A nanobody against a DUF4440 protein from Rhizobium

The target was a DUF4440 domain-containing protein from Rhizobium, possibly a single domain of the full protein. The site lay mostly along helices near its amino terminus, with contributions from nearby loops and strands.

The target sequence: MNRQTAETIIALEQCLHQPAIRTAQDRVTHLLAEDFIEFGSSGRIFDRQTTVAALAAETPSVPDERLETLDYVVKELAGEVVLITYRARRTGSWTGSIRETLRSSIWAFRDGRWQMIFHQGTIVPSA

The starting nanobody: DVQLQASGGGSVQAGGSLRLSCVASQNIDNFQLMGWYRQVPGSQRERVALILGDVADYAGSVEGRFTISRDNAKNSIYLQMNNLKPEDSAVYYCRAWGRRSYWGQGTQVTVSS

This is the structural model for those sequences.
């Protein structure tokens, strides 16, 4: 797969981690496909509308919590359909607690832009 | 093929201001995301600012001092850099993401104390 395409998918995925983007309803809507589905790590199922609303309603729960994303793998599934997988790690800076999830997204190039068509989070149990 | 031309770098005293420009060879509406990165010798390029539509996101070290903006009519993005510090000295690169990503040429910013 083209390195520049993989870098683009990683950058777009990381945009959706940024608080300023997550609360910008029009921006999130443009990154998600009309037929977007998410299986959240909570076991809830979201579509584009409910994801946008949930992100817009977010408040910072722990202002000192840090998000790190690592172990990115990008795989072309078909022409202009890409799977990205990675680990998301949230660390409480004063508690030292660590919460991890494994993440997967499928992006497709549609209507002149990359759009996320699927996202799933899976909790990594703490010891 | 996409070309990005960054300009506006230069030398200033600490506390000064500079405005960087990046002109694309194509309509910037064709990109989903644009931004600015910077690099000091011996380090990786680091993110400075991103713009998605009209929504901006900044690195913590520049928040409140730098402002990214876009002008679709001129196929350009800008980086207004205020209250510059010596640690802001770097080569600044613009970047755009569409079907694939593209880098502009660097423009040097030097801030003396």
């Amino acid at each position: 797969m083209n390195r520049q395409t993989a870098e683009t998918i990683i950058a777009l995925e990381q945009c959706l981690h940024q608080p300023a983007i997550r609360t910008a309803q029009d921006r999130v809507t443009h990154l998600l496909a009309e037929d977007f589905i998410e299986f959240g790590s909570s076991g809830r199922i979201f579509d584009r509308q409910t994801t946008v609303a949930a992100l817009a309603a977010e408040t910072p729960s722990v202002p000192d919590e840090r998000l790190e994303t690592l172990d990115y793998v990008v795989k072309e599934l078909a022409g202009e359909v890409v799977l990205i997988t990675y680990r998301a790690r949230r660390t409480g800076s004063w508690t030292g607690s660590i919460r991890e999830t494994l993440r997967s997204s499928i992006w497709a190039f549609r209507d002149g832009r990359w759009q996320m068509i699927f996202h799933q989070g899976t909790i990594v149990p703490s010891a | 093929d996409v070309q990005l031309q960054a300009s506006g770098g230069g030398s200033v005293q600490a506390g000064g201001s500079l405005r960087l420009s990046c002109v694309a060879s194509q309509n910037i509406d064709n990109f989903q995301l644009m931004g600015w990165y910077r690099q000091v010798p011996g380090s990786q390029r680091e993110r400075v600012a991103l713009i998605l539509g009209d929504v901006a996101d900044y690195a913590g070290s520049v928040e409140g001092r730098f402002t990214i903006s876009r002008d679709n009519a001129k196929n350009s993005i800008y980086l207004q850099m205020n209250n510059l510090k010596p640690e802001d000295s770097a080569v600044y690169y613009c970047r755009a993401w569409g079907r694939r990503s593209y880098w502009g040429q660097g423009t040097q910013v030097t801030v003396s104390s």

Residues are numbered sequentially along each chain, without an antibody numbering scheme. All structures and effects on binding here came from prediction, not from experiment.

At the start, the nanobody's CDR1 lay against the target's Ala11, Leu12, Cys15, Arg113 and Trp114. CDR2 covered the stretch from Gln18 to Leu31, while CDR3 ran along the first helix and reached Glu80, Phe109 and Trp114. Each variant carried substitutions in the nanobody and was compared with the parent, the best design up to that point.

The first variant had glycine in place of Asp57 and alanine in place of Ser101, and predicted affinity rose. In CDR2, glycine gave up most of the aspartate's contact with the target's Gln18. In CDR3, alanine kept the hydrogen bond to the target's Thr8, which needed only the binder's backbone. The binder's Arg47 also gained a hydrogen bond to Gln14, and its Leu52 reached Cys15. Neither substitution could be credited alone, and both were carried forward.

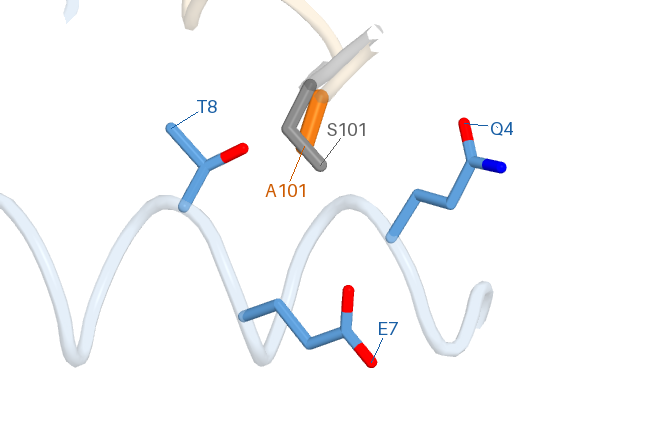
Alanine in place of Ser101 near the target's Gln4, Glu7 and Thr8, with the old side chain gray, the new one orange and target residues blue. Here and below, any dashes link polar atoms that lie close in one sampled model; some don't hold up in repeat predictions, and the text doesn't count them.

Tryptophan in place of Val55 brought a large predicted loss. This CDR2 valine had nestled among the target's Ala20, Ile21, Ala24 and Arg27. The variant could not be placed reliably on the target, perhaps because the indole ring was too big for that space.

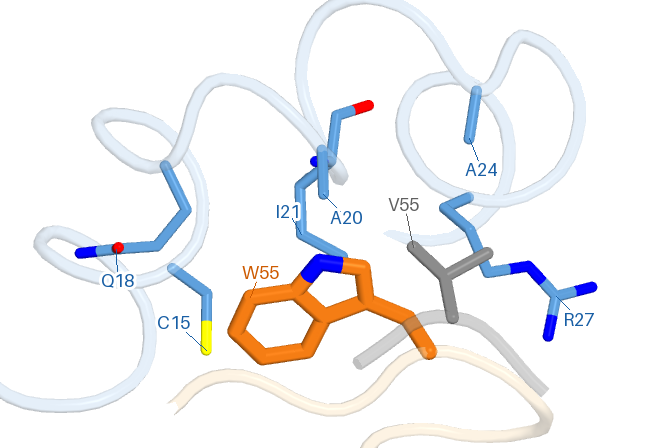
Tryptophan in place of Val55, with the target's Ala20, Ile21, Ala24 and Arg27.

With valine in place of Arg99, predicted affinity fell sharply. From CDR3, the arginine had formed a salt bridge with the target's Glu80, leaned on Phe109 and hydrogen-bonded through its backbone to Trp114. Valine has neither the charge nor the reach, which may be why no trustworthy complex emerged.

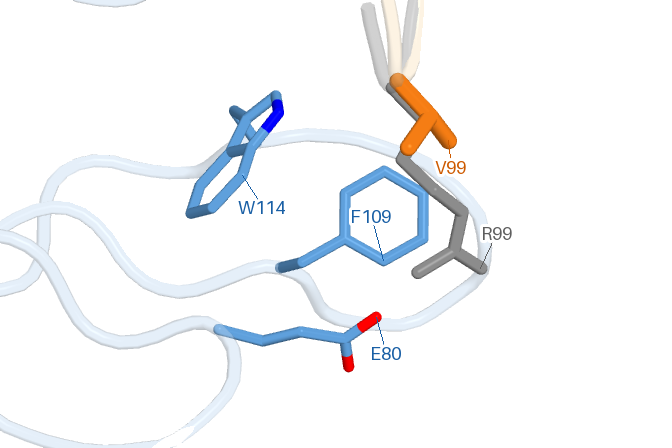
Valine in place of Arg99, with the target's Glu80, Phe109 and Trp114.

A variant with glutamate in place of Val55 and serine in place of Arg100 ranked worse. Glutamate kept the target's Ile21 and Ala24 but lost Ala20 and Arg27, and its charge probably suited this largely nonpolar patch poorly. Position 100 only grazed the target with either residue, though the neighboring Ala101 lost its hydrogen bond to the target's Thr8.

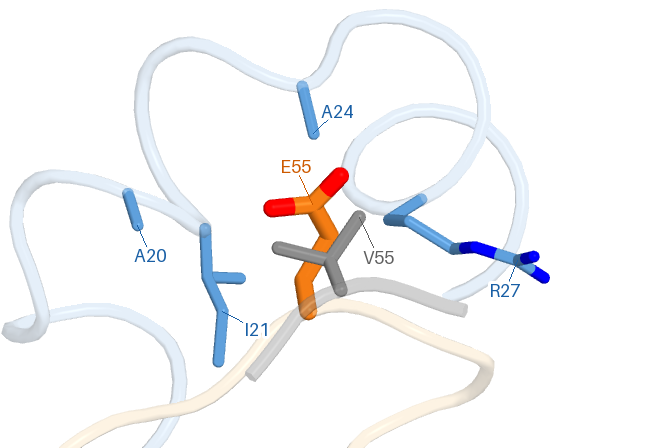
Glutamate in place of Val55, with the target's Ala20, Ile21, Ala24 and Arg27.

Phenylalanine in place of Trp97 produced a large predicted gain. Both rings rested on the target's Thr8 and Ala11, so the clearer differences lay elsewhere. The binder's Leu50 met Cys15, its Tyr58 made a backbone hydrogen bond to Gln18, and its Ala101 settled against Gln4, while Leu52 left Cys15 and Val55 left Arg27. The smaller CDR3 ring may have let the nanobody seat better on the helix. This variant became the parent.

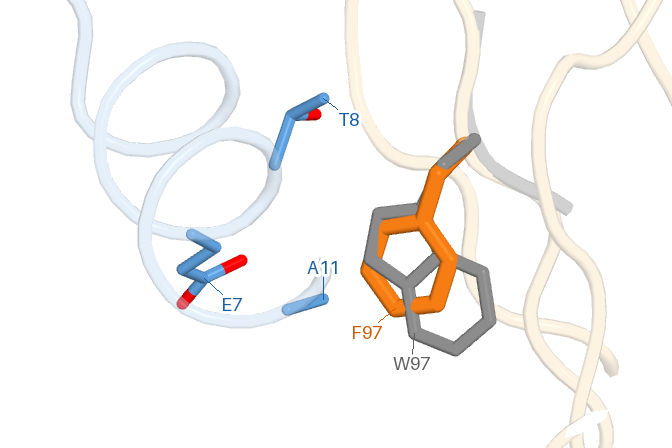
Phenylalanine in place of Trp97, with the target's Glu7, Thr8 and Ala11.

With isoleucine in place of Ala56 and serine in place of Ala101, the modelled interaction got much weaker. Isoleucine, like alanine, only brushed the target's Ala20. Serine kept the backbone bond to Thr8 but no longer lay against Gln4. The new contacts of the binder's Leu50 and Tyr58 also vanished, although Val55 regained the target's Arg27. This variant alone could not show which substitution was responsible.

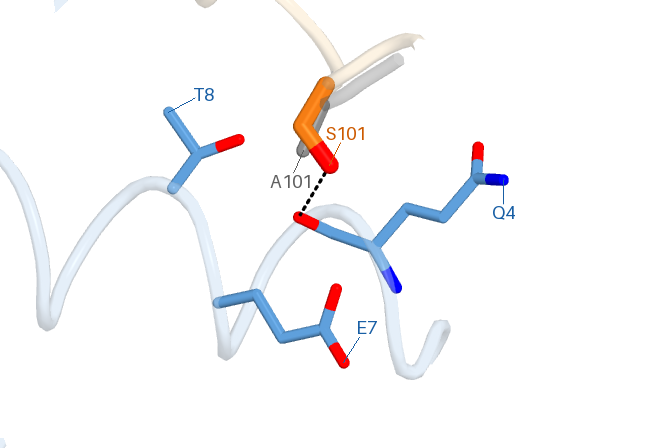
Serine in place of Ala101, with the target's Gln4, Glu7 and Thr8.

Predicted affinity was lower with asparagine in place of Gly53. The added CDR2 side chain pressed against the target's Arg27, which glycine had hardly reached, and the binder's Leu52 regained Cys15, but its Arg47 lost the hydrogen bond to Gln14. The loop may have depended on glycine's small size or backbone freedom.

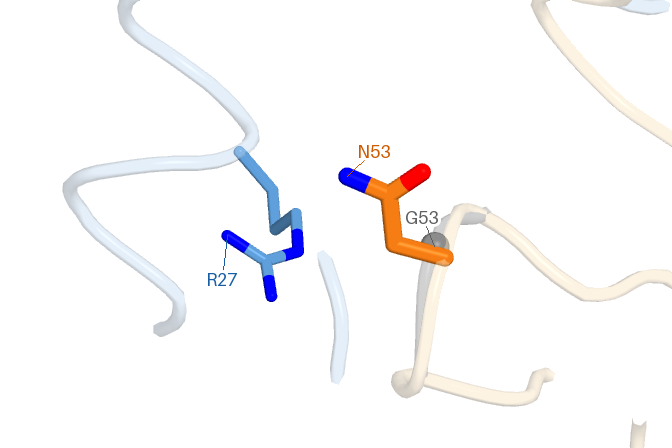
Asparagine in place of Gly53, with the target's Arg27.

Phenylalanine in place of Gly57 ranked better. Where glycine had only skimmed the target's Gln18, the ring lay across Cys15, Gln18 and Ile21, plausibly burying nonpolar surface. The binder's Val55 returned to Arg27 and its Arg100 reached Asn2. These gains apparently outweighed the loss of the Arg47 hydrogen bond, of Leu50's contact with Cys15 and of Leu33's with Leu12. The substitution joined the parent.

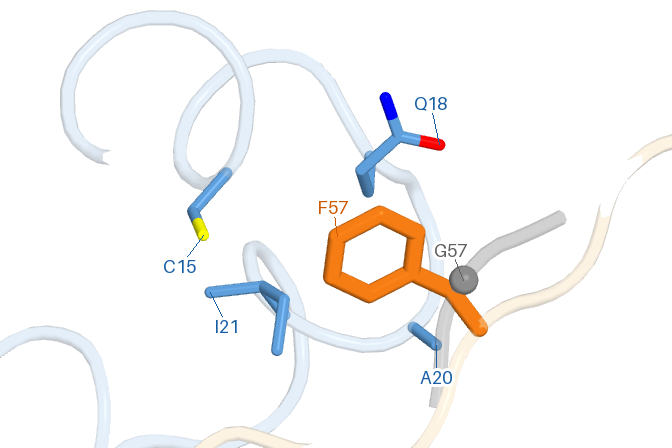
Phenylalanine in place of Gly57, with the target's Cys15, Gln18, Ala20 and Ile21.

Leucine in place of Gln32, together with phenylalanine in place of Arg95, ranked far worse. In CDR1, the glutamine had touched the target's Leu12, Arg113 and Trp114 and hydrogen-bonded to the Trp114 backbone. The nanobody now shifted, taking leucine over to the target's His30 and Leu31. In CDR3, position 95 traded its salt bridge with Glu7 for contact with Thr8, and the binder's Phe97 came away from Glu7 and Ala11. Removing polar side chains that held the orientation was a likely cause.

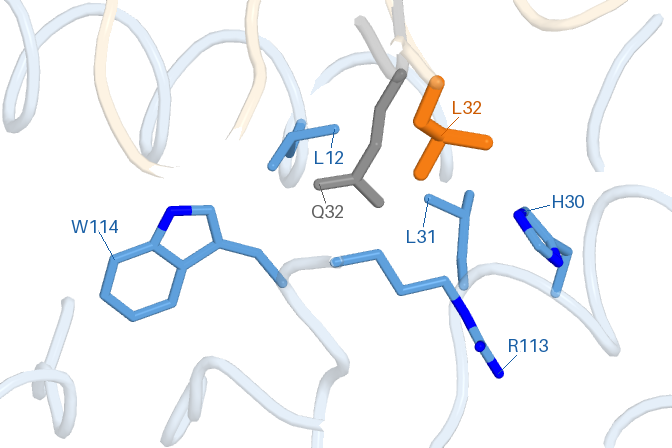
Leucine in place of Gln32, with the target's Leu12, His30, Leu31, Arg113 and Trp114.

Glutamate in place of Val55 was then paired with valine in place of Ala101, and predicted affinity fell steeply. Glutamate again lost the target's Ala20 and Arg27. Valine still touched Gln4 but lacked alanine's backbone hydrogen bonds to Gln4 and Thr8, and the binder's Arg99 lost its bond to Trp114. A branched side chain may have pushed CDR3 off the helix, though the glutamate could have contributed too.

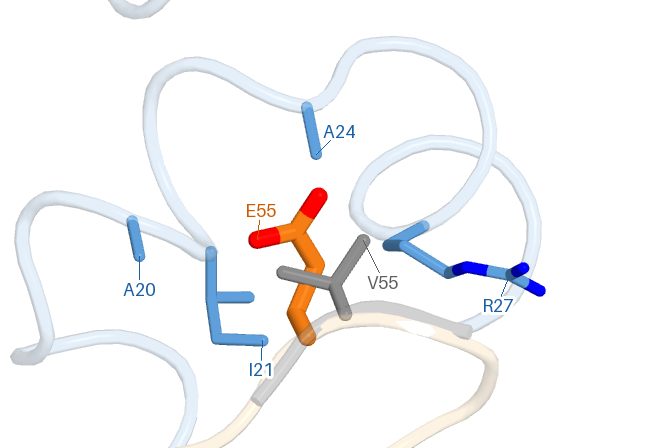
Glutamate in place of Val55, with the target's Ala20, Ile21, Ala24 and Arg27.

Serine in place of Ala101, this time alone, left predicted affinity about the same. It preserved the backbone bonds to the target's Gln4 and Thr8, and exchanged alanine's packing for a hydrogen bond to the Gln4 backbone. This cast suspicion on Ile56 in the earlier pair, although the parent had changed since. Alanine stayed.

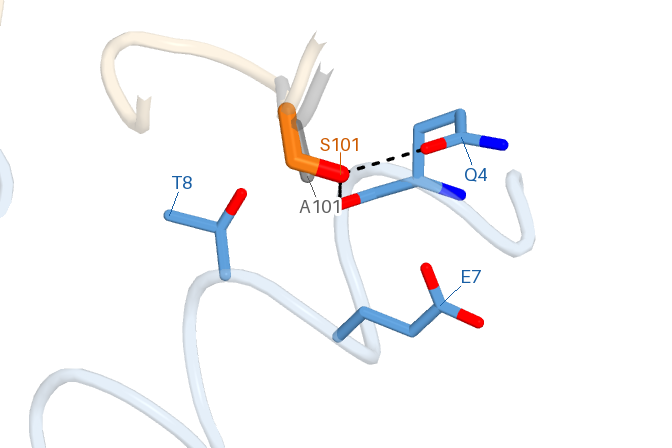
Serine in place of Ala101, with the target's Gln4, Glu7 and Thr8.

The modelled interaction got weaker with phenylalanine in place of Gly53. The ring reached the target's Arg27 and His30, and the binder's Asp54 gained a salt bridge with Arg27, so the contacts did not explain the loss. As with asparagine, giving up glycine may itself have been the cost.

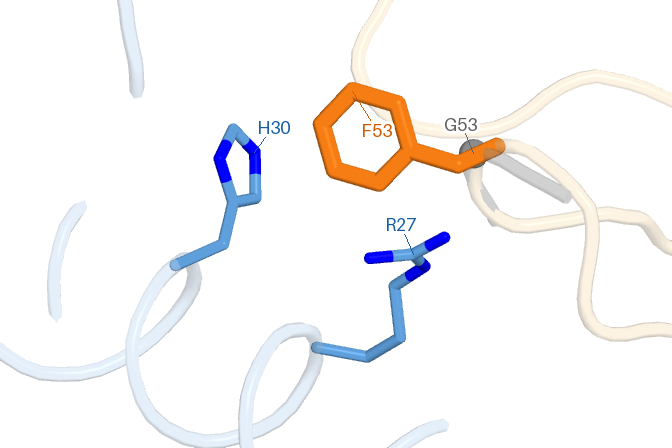
Phenylalanine in place of Gly53, with the target's Arg27 and His30.

Leucine in place of Asp29 made no real difference to the ranking. Neither side chain at this CDR1 position held a lasting contact with the target, and the parent was kept.

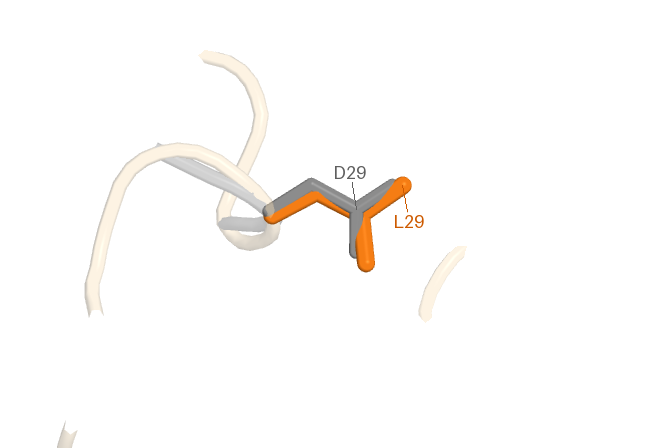
Leucine in place of Asp29, with no target residue near enough to draw.

For lysine in place of Leu33, predicted affinity was far lower. This CDR1 leucine had covered the target's Ala11 and Cys15, and without it the binding arrangement became uncertain. Burying a charge against those small, nonpolar side chains was probably too costly.

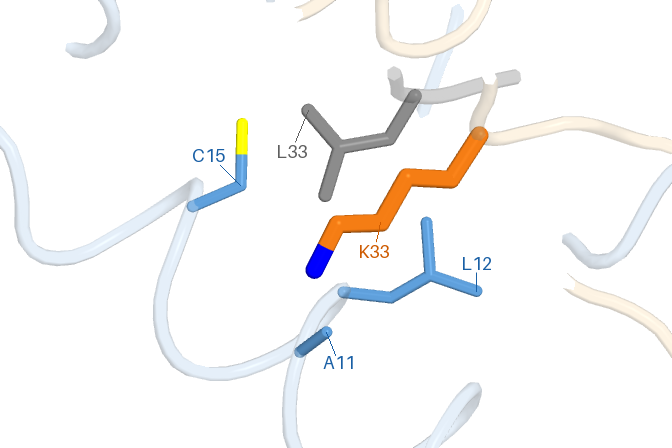
Lysine in place of Leu33, with the target's Ala11, Leu12 and Cys15.

Valine in place of Gln32, with lysine in place of Arg100, ranked about level with the parent. Valine surrendered the contacts with the target's Arg113 and Trp114 and only grazed Leu12 and His30. Lysine lost Asn2, kept Gln4 and added a backbone bond to Thr8, while the binder's Leu33 regained Leu12. Either the glutamine mattered less than its contacts suggested, or the gains offset its removal. Neither substitution was retained.

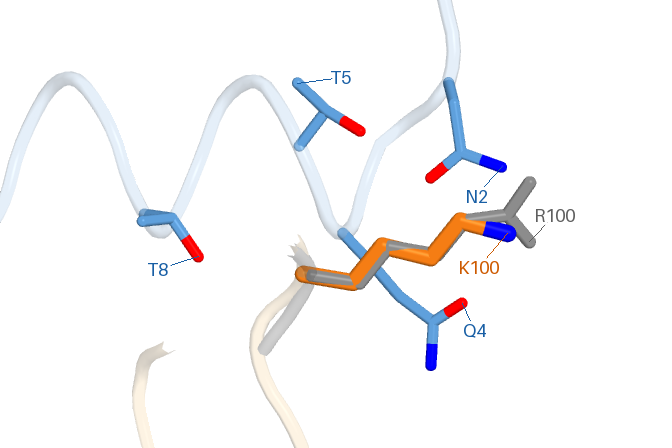
Lysine in place of Arg100, with the target's Asn2, Gln4, Thr5 and Thr8.

Tyrosine in place of Gly53 and asparagine in place of Arg99 together gave a predicted loss. Tyrosine lay against the target's Arg27 and His30, as phenylalanine had, and the binder's Leu52 lost Arg27. Asparagine kept the contact with Phe109 and the backbone bond to Trp114, but could not form the salt bridge with Glu80. Either substitution could have been responsible.

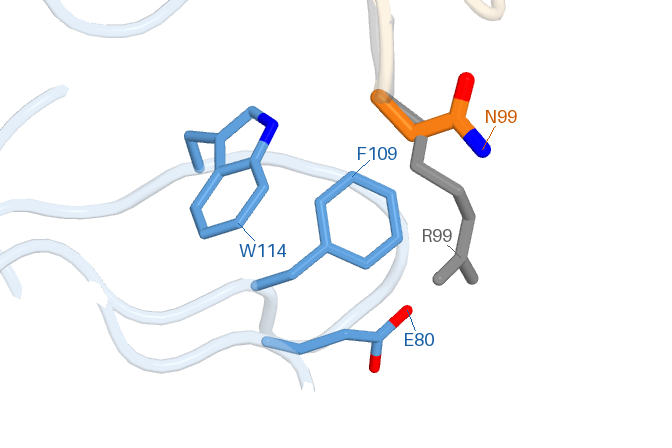
Asparagine in place of Arg99, with the target's Glu80, Phe109 and Trp114.

With proline in place of Arg100, predicted affinity fell. The arginine's contacts with the target's Asn2 and Gln4 disappeared, as did the backbone bonds from the binder's Gly98 and Arg99 to Trp114 and from its Ala101 to Gln4. Proline restricts the backbone, and it probably bent CDR3 out of the shape those bonds required.

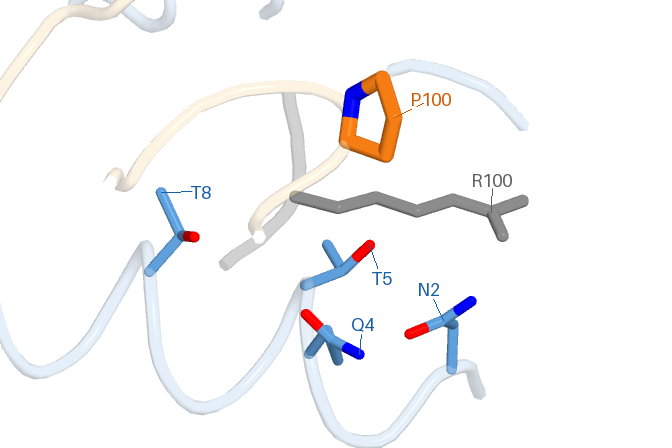
Proline in place of Arg100, with the target's Asn2, Gln4, Thr5 and Thr8.

Leucine in place of Phe97 ranked worse. The ring had spanned the target's Glu7, Thr8 and Ala11, whereas leucine held only Thr8, and the binder's Ala101 lost its backbone bond to Gln4. With tryptophan apparently too large and leucine covering too little, a single flat ring seemed the best fit.

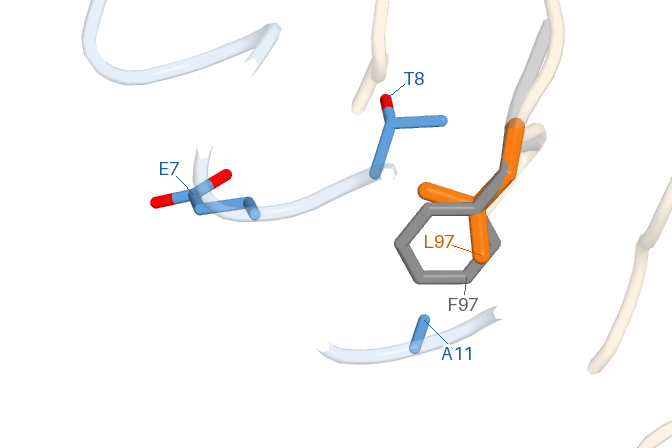
Leucine in place of Phe97, with the target's Glu7, Thr8 and Ala11.

Predicted affinity was essentially unchanged with aspartate in place of Asn30. This CDR1 position had no persistent target contact before or after. The binder's Asp54 came near the target's like-charged Asp26, without evident cost, and the parent stood.

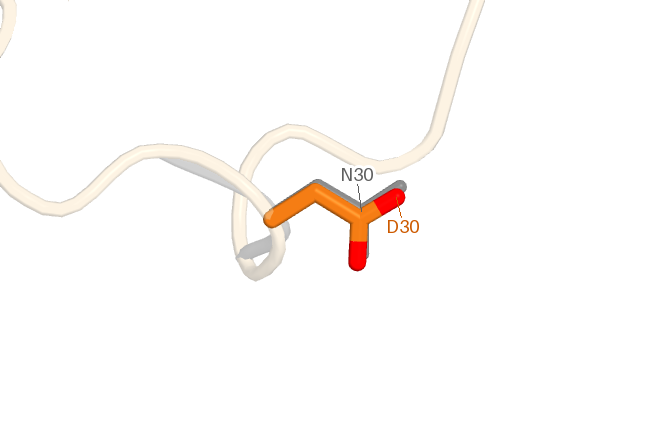
Aspartate in place of Asn30, with no target residue near enough to draw.

The best design overall had phenylalanine in place of Asp57, phenylalanine in place of Trp97 and alanine in place of Ser101. It ranked far better than the start, and its interface was predicted with confidence.

Its sequence: DVQLQASGGGSVQAGGSLRLSCVASQNIDNFQLMGWYRQVPGSQRERVALILGDVAFYAGSVEGRFTISRDNAKNSIYLQMNNLKPEDSAVYYCRAFGRRAYWGQGTQVTVSS

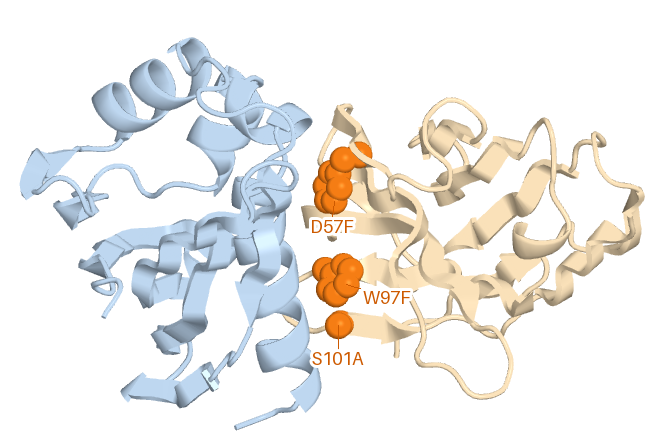
The whole final complex, with the target pale blue, the nanobody pale orange and side chains that differ from the start as orange spheres.

For this target, the predictions favored nonpolar side chains of well-matched size along the helices: the binder's Phe97 on Glu7, Thr8 and Ala11, Leu33 on Ala11 and Cys15, Phe57 across Cys15, Gln18 and Ile21, and a compact Val55 beside Ile21. Leu52 also sat on this surface but was never varied. They favored arginine at binder position 99, facing Glu80, and probably at 95, facing Glu7, though that position was never changed alone. They also favored a CDR3 backbone able to hydrogen-bond to the target's Gln4, Thr8 and Trp114, with a small alanine or serine at 101.

The predictions argued against a charge at binder position 33, tryptophan at 55, proline at 100 and replacing Gly53. Glutamate at 55, isoleucine at 56 and valine at 101 were suspect, but appeared only in pairs. Positions 29 and 30, away from the target, tolerated the substitutions tried but offered no predicted gain.